Design review of a nanobody against a bacterial thioesterase

The target, a bacterial thioesterase: MKNKEIKVRGYHLDQFGHVNNVRYPEMLEEARYHFFDQFPGFFSRVEKAGFYLPLTHISIHYKKSSFLDDILDIRTRIASLGETKVTIHQTISIKGTDRVILEADVVSVAVSIKTGKRASIEGDLRAELESIIQACGE

The starting nanobody, numbered sequentially rather than by an antibody scheme: QVQLQESGGGLVQAGGSLRLSCKASGILVSTNLMTWYRQAPGKERELVALIFGGGLTRTVDSVKGRFTISRDNVQNTVYLEMNNLKPEDTAVYYCNALNLETDEDYWGQGTQVTVSS

Computed backbone of the complex, before any changes:
Amino acid sequence: MKNKEIKVRGYHLDQFGHVNNVRYPEMLEEARYHFFDQFPGFFSRVEKAGFYLPLTHISIHYKKSSFLDDILDIRTRIASLGETKVTIHQTISIKGTDRVILEADVVSVAVSIKTGKRASIEGDLRAELESIIQACGE
Amino acid sequence: QVQLQESGGGLVQAGGSLRLSCKASGILVSTNLMTWYRQAPGKERELVALIFGGGLTRTVDSVKGRFTISRDNVQNTVYLEMNNLKPEDTAVYYCNALNLETDEDYWGQGTQVTVSS
Repeated sequence: MKNKEIKVRGYHLDQFGHVNNVRYPEMLEEARYHFFDQFPGFFSRVEKAGFYLPLTHISIHYKKSSFLDDILDIRTRIASLGETKVTIHQTISIKGTDRVILEADVVSVAVSIKTGKRASIEGDLRAELESIIQACGE
Repeated sequence: QVQLQESGGGLVQAGGSLRLSCKASGILVSTNLMTWYRQAPGKERELVALIFGGGLTRTVDSVKGRFTISRDNVQNTVYLEMNNLKPEDTAVYYCNALNLETDEDYWGQGTQVTVSS
């Protein structure tokens, strides 16, 4: 699995020369799209399986700043798969270093297209999510 | 105390339009899954449209292109704009709010929509 890389540009920065904290959620979202793009048609298959997977919660722990020309390396993985929930874990680090900028957990819940209610993740969707976890779990 | 108050129903001729409102108190429409359901006489309650906390909307195929769900976070109100109404749209329309984290939901009392041929 390839991580998403983003080079810090001037438009990311605040007046103090650090990436503005409100930019990181946008980068995390882009990285989640990049992650699922590596499983072509994933979102279409979720809908065909009868589900929506809306986000309900995002938790971000900011640890260190990043600066102009840093290359941010964004790792995304499915951290857990519960009965109705999917938790995605993301980290942002400076490429080529052990400098961790932040960690985030992003929680989605399954909603049945037919009923509009929370639903158990089962069938083809559950099997695919488990396969994605195995593909990335090295 | 959570309350949902629907309004805007009534009698309308086929091809006409109505706008339903669901005013919420005790919860925020912006942080709950807000859904319109309808129940026609002798039928089970069915999903019509929903809007997620992040703003994404969905409508069922039978009303796609005719009905639009939207919300006003300042007024804490969800709307269902219904255009090109058909007699088969006749039903009581219910607003529902669901907290996806806790699985708690709340229902309004419903508002009658009657479409005459």

All structures and outcomes here were computed predictions, not measurements.

Step 1 made the binder mutations Arg58Lys, Leu98Phe, Leu100Ile and Asp103Thr. Predicted recognition of the target was far poorer than in the starting design, which remained the baseline. In CDR3, Leu100 had rested against target Pro54, Thr56, Val109 and Val111, with its backbone hydrogen-bonded to target Arg118. Isoleucine branches closer to the backbone and may have fitted this largely nonpolar patch badly, but the variant could not be placed reliably, and any of the four mutations could have been responsible.

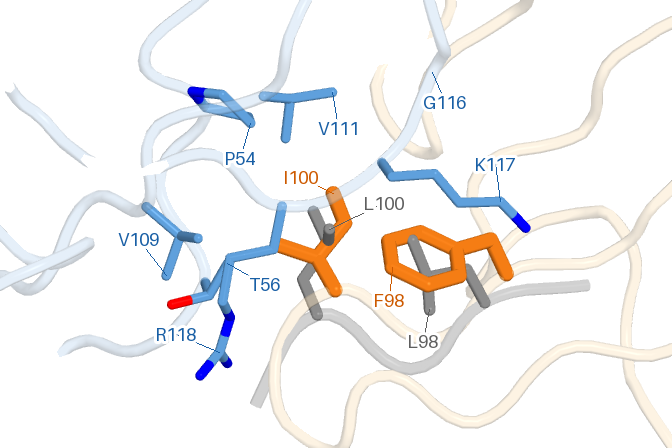
Leu100Ile and Leu98Phe, with old side chains gray and new ones orange, beside target Pro54, Thr56, Val109, Val111 and Gly116 to Arg118 in blue. These views use one predicted model apiece and draw its polar contacts as dashes; the discussion ignores those that don't recur across predictions.

Step 2 made Phe52Tyr alone, and modelled binding was greatly reduced. The binder's Phe52, in CDR2, had lain against target Tyr52, Pro54 and Val111, whereas the variant had no dependable binding position. Tyrosine adds only a hydroxyl, which suggests that this surface lacked either room or a hydrogen-bond partner for it.

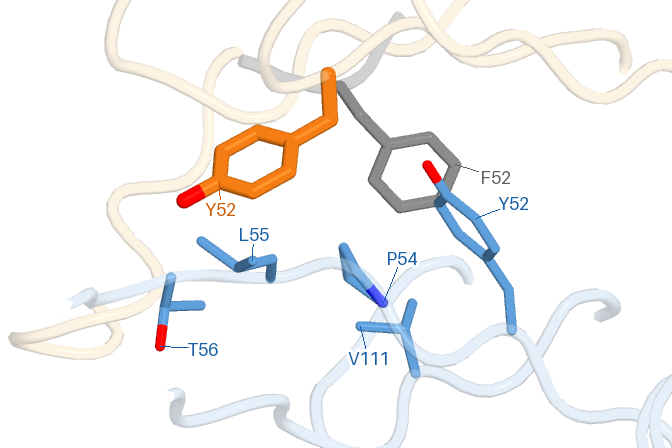
Binder Phe52Tyr beside target Tyr52, Pro54, Leu55, Thr56 and Val111.

Step 3 combined Phe52Trp, Arg58Asn, Leu98Lys and Leu100Ile. Its predicted affinity came out far behind the baseline. Binder Arg58 had leaned on target Tyr52, a contact that the shorter asparagine might not reach. Tryptophan enlarged the ring beside target Pro54, and lysine brought positive charge near target Lys117 and Arg118. With no credible complex to inspect, each remained only a possible cause.

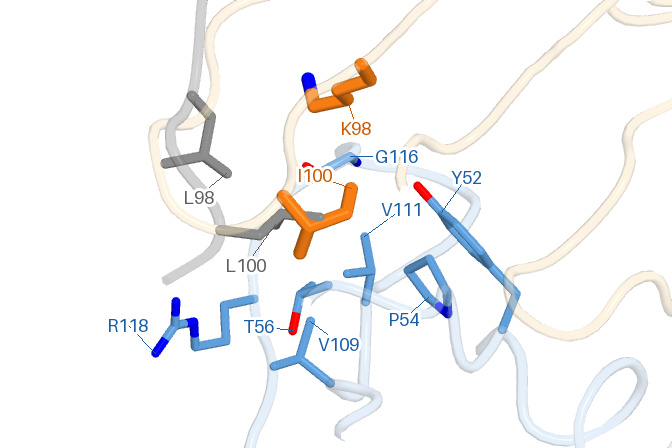
Leu100Ile and Leu98Lys with target Tyr52, Pro54, Thr56, Val109, Val111, Gly116 and Arg118.

Step 4 tried Phe52Ile, Arg58Val, Leu100Met and Thr102Trp; computed binding dropped sharply. The binder gave up its flat ring against target Pro54 and its long side chain against target Tyr52, while flexible methionine replaced the leucine on the valine patch. Binder Thr102 had only grazed target Arg118. Where the much larger tryptophan went was unclear, as was the placement of the whole nanobody.

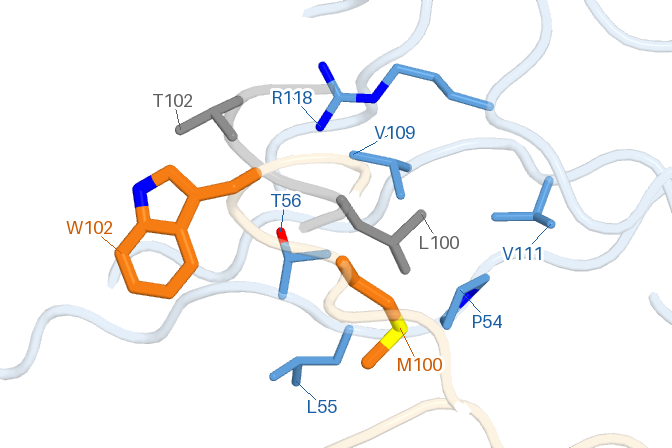
Leu100Met and Thr102Trp with target Pro54, Leu55, Thr56, Val109, Val111 and Arg118.

Step 5 introduced Leu50Val, Phe52Ile, Leu100Trp and Asp103Gln. The variant was expected to bind far less avidly than the baseline. Binder Leu50 had only brushed the target, and Asp103 had sat against target Arg118, but Phe52 and Leu100 had together covered target Pro54 and Val111. Shrinking one and enlarging the other may have spoiled that shared fit, although no trustworthy arrangement emerged to confirm it.

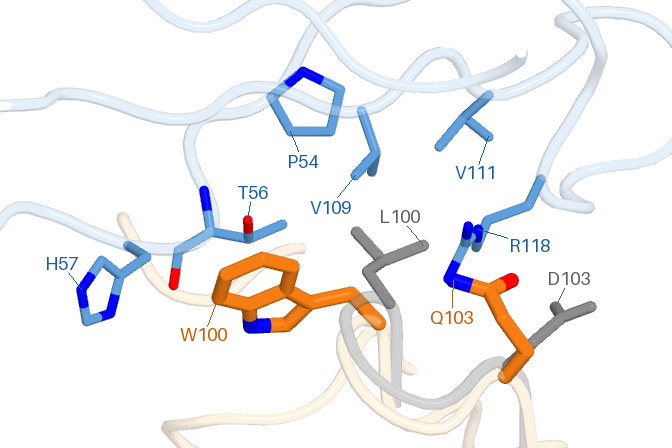
Leu100Trp and Asp103Gln, overlaid on the baseline pose, with target Pro54, Thr56, His57, Val109, Val111 and Arg118.

Step 6 made the single mutation Phe52Val, and predicted recognition was far poorer than in the baseline. Valine kept the position nonpolar but probably could not span target Tyr52, Pro54 and Val111 as the ring had, and the binding position became uncertain. Together with Phe52Tyr, this suggested a need for both the size of phenylalanine and its nonpolar edge.

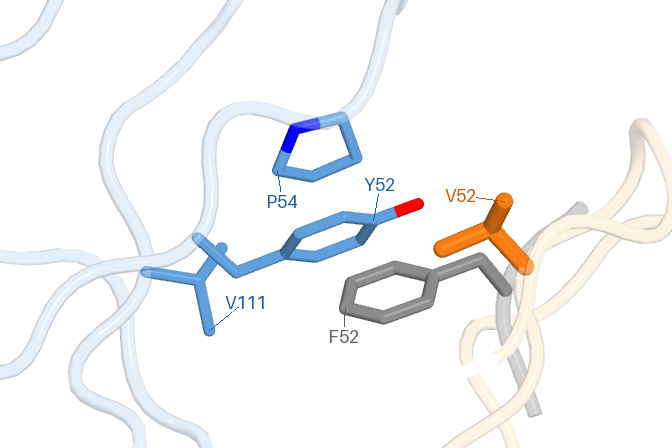
Binder Phe52Val beside target Tyr52, Pro54 and Val111.

Step 7 brought Leu33Phe, Leu98Met, Asp103Pro and Asp105Tyr, after which modelled binding was much reduced. Leu33, in CDR1, had touched target Val111, and binder Asp105 had formed a salt bridge with target Lys117. Tyrosine removed that charge, phenylalanine may have crowded the valine, and proline may have bent CDR3. The complex was too uncertain to distinguish among these explanations.

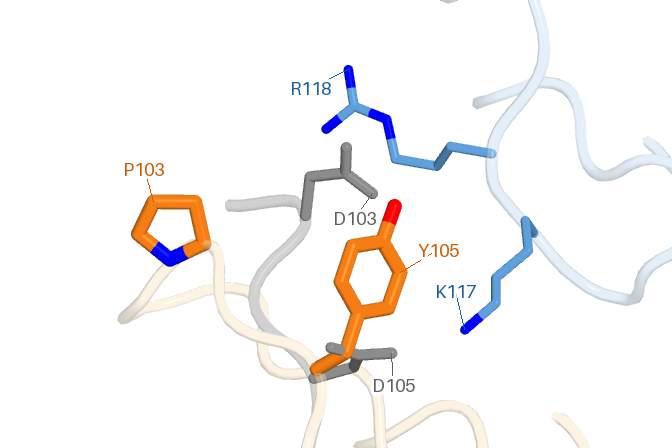
Asp105Tyr and Asp103Pro, overlaid on the baseline pose, with target Lys117 and Arg118.

Step 8 made Thr57Val. Its predicted affinity came out ahead, and it became the baseline. This CDR2 mutation exchanged a hydroxyl for a methyl, and neither residue contacted the target consistently. Elsewhere, binder Phe52 traded target Tyr52 for Thr56, binder Leu56 met target Pro54 as Leu100 left it, and binder Leu98 settled against target Lys117. The benefit was presumably indirect, perhaps a change in how CDR2 sat.

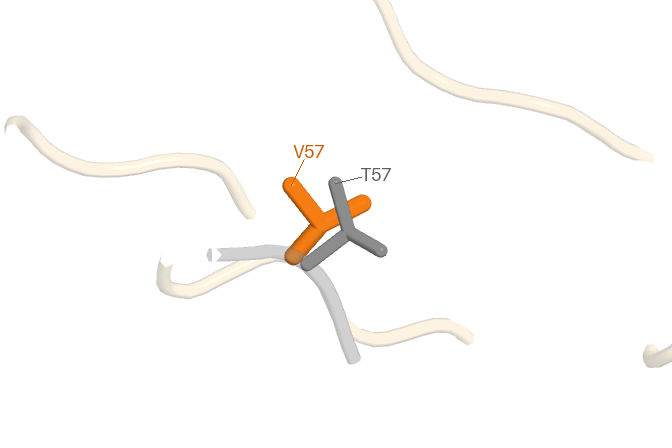
Thr57Val, with no target residue near enough to be drawn.

Step 9 tried Leu50Val, Arg58Ser, Glu101Asp and Asp103Tyr; computed binding fell steeply. In the new baseline, binder Leu50 and Arg58 both touched target Tyr52, and both were now shortened. Target Arg118 had been held by the backbone of binder Glu101 and by a salt bridge from Asp103, which tyrosine could not form. Either region may have suffered, but the variant's own contacts could not be established.

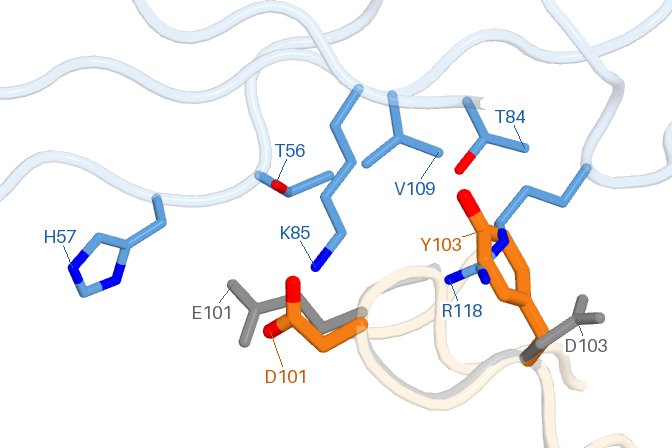
Asp103Tyr and Glu101Asp, overlaid on the baseline pose, with target Thr56, His57, Thr84, Lys85, Val109 and Arg118.

Step 10 combined Leu50Ile, Phe52Asp, Leu56Phe and Leu100Gly. The variant was expected to bind much less avidly than the baseline. Aspartate put a charge where the binder's ring had met target Pro54 and Thr56, and glycine removed the side chain covering target Thr56, Val109 and Val111. Losing so much nonpolar surface plausibly explained why no convincing complex formed.

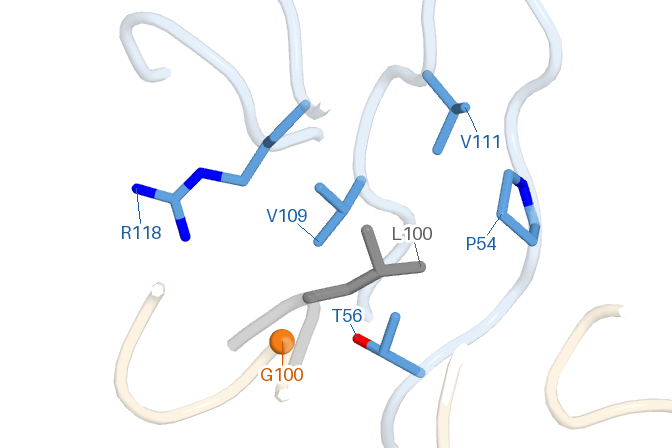
Leu100Gly, overlaid on the baseline pose, with target Pro54, Thr56, Val109, Val111 and Arg118.

Step 11 introduced Gly55His, Asn99Asp, Asp103Asn and Asp105Glu. Predicted recognition improved over the baseline, and all four were carried forward. Binder Asp105 had no longer made a steady contact in the Thr57Val design. Glutamate, one methylene longer, restored the salt bridge to target Lys117, which also gained a hydrogen bond from the binder's framework Tyr37. Binder Asn103 stayed against target Arg118 but gave up the salt bridge, while positions 55 and 99 had no lasting target contact before or after. A better hold on the lysine was a reasonable explanation, though no mutation was tested separately.

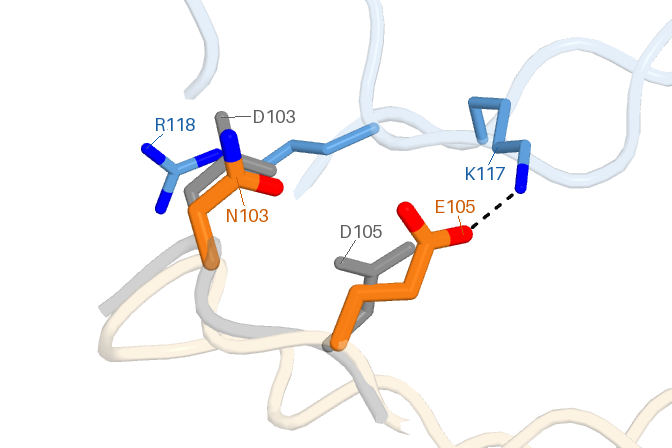
Asp103Asn and Asp105Glu with target Lys117 and Arg118.

Step 12 made Leu33Ile, Leu56Phe, Glu101Gly and Asn103Asp, and modelled binding was greatly reduced. Binder Leu33 had fitted against target Val111, and Leu56 against target Tyr52 and Pro54, so new shapes may have disturbed either contact. Glycine could in principle keep the backbone hydrogen bond to target Arg118, but might have loosened the loop presenting it. The variant's orientation on the target was unresolved.

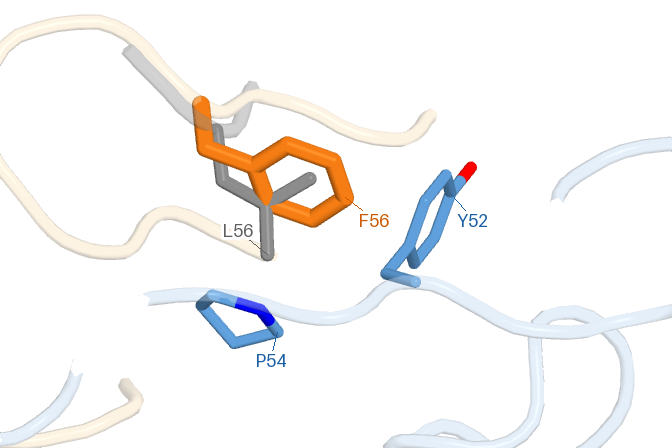
Leu56Phe, overlaid on the baseline pose, with target Tyr52 and Pro54.

Step 13 combined Leu33Ile, Phe52Val, Leu98Met and Leu100Met. Predicted affinity came out far behind the baseline. All four side chains stayed nonpolar, yet their former contacts, from target Pro54 across the valines to Lys117, gave way to no well-defined interface. Phe52Val had been very damaging alone in the starting design and may have sufficed here, so the methionines could not be judged.

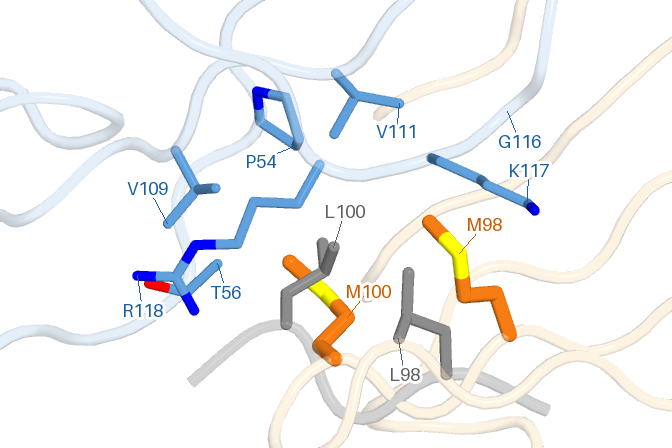
Leu100Met and Leu98Met with target Pro54, Thr56, Val109, Val111 and Gly116 to Arg118.

Step 14 tried Thr102Ser; computed binding held about steady, and the baseline kept threonine. Both residues only skimmed target Arg118, so the lost methyl apparently mattered little. Neighboring binder Glu101 picked up a contact with target Thr56, without evident benefit.

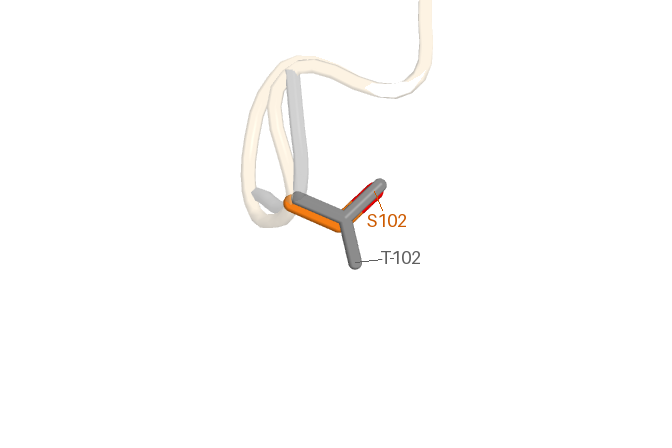
Thr102Ser, with no target residue near enough to be drawn.

Step 15 introduced Leu98Met, Glu101Leu, Asn103Asp and Glu105Asp. The variant was expected to bind far less avidly than the baseline. Binder Met98 still touched target Lys117, Asp105 kept the salt bridge to it, and Asp103 stayed against target Arg118. Binder Leu101 retained the backbone hydrogen bond and reached target Thr56, while Leu47 gained a contact with target Thr115. The hydrogen bond from binder Tyr37 to target Lys117 disappeared, perhaps because the shorter acid held the lysine differently, but the contacts did not readily explain so large a decline.

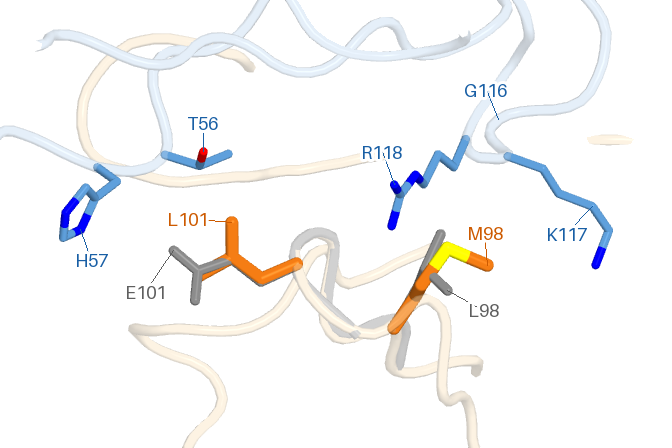
Glu101Leu and Leu98Met with target Thr56, His57, Gly116, Lys117 and Arg118.

The best design was the baseline from step 11, carrying Gly55His, Thr57Val, Asn99Asp, Asp103Asn and Asp105Glu. It was predicted to bind far better than the start, with moderate confidence in the modelled interface.

Its sequence: QVQLQESGGGLVQAGGSLRLSCKASGILVSTNLMTWYRQAPGKERELVALIFGGHLVRTVDSVKGRFTISRDNVQNTVYLEMNNLKPEDTAVYYCNALDLETNEEYWGQGTQVTVSS

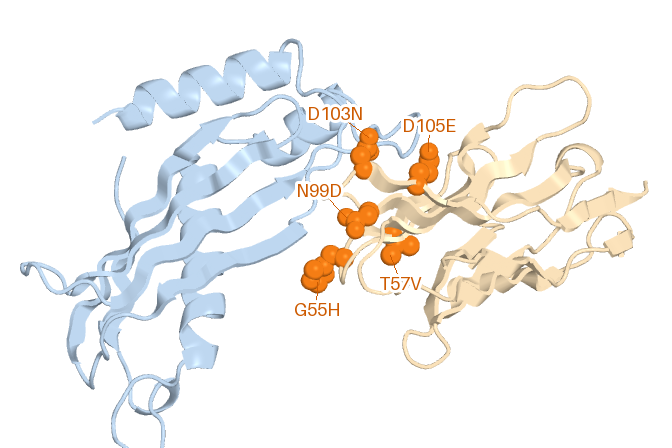
The final complex, with the target pale blue, the binder pale orange and side chains that differ from the start as orange spheres.

The predictions favored closely fitted nonpolar side chains over target Pro54, Thr56, Val109 and Val111, supplied by binder Phe52, Leu100 and Leu33. The evidence was clearest for phenylalanine at 52, where tyrosine and valine were each very costly alone. Every variant that replaced Leu100 also fared badly, though always alongside other mutations. The same caution applied to Leu33 and to binder Leu50, Leu56 and Arg58, which gathered around target Tyr52.

Along the target loop from Thr115 to Arg118, the favored design was more polar. Binder Glu105, Tyr37 and Leu98 met target Lys117 with a long acid, a hydroxyl and a nonpolar surface, while Tyr37 also bonded to the backbone of target Thr115 and Leu47 covered target Gly116. Target Arg118 lay against binder Asn103 and was held by the backbone at positions 100 and 101.

Overall, the predictions favored keeping valine at binder position 57 and the step 11 mutations as a set, and they tolerated serine at 102. They argued against shrinking position 52 or making it more polar, and against reshaping several packing residues at once, even with chemically similar replacements.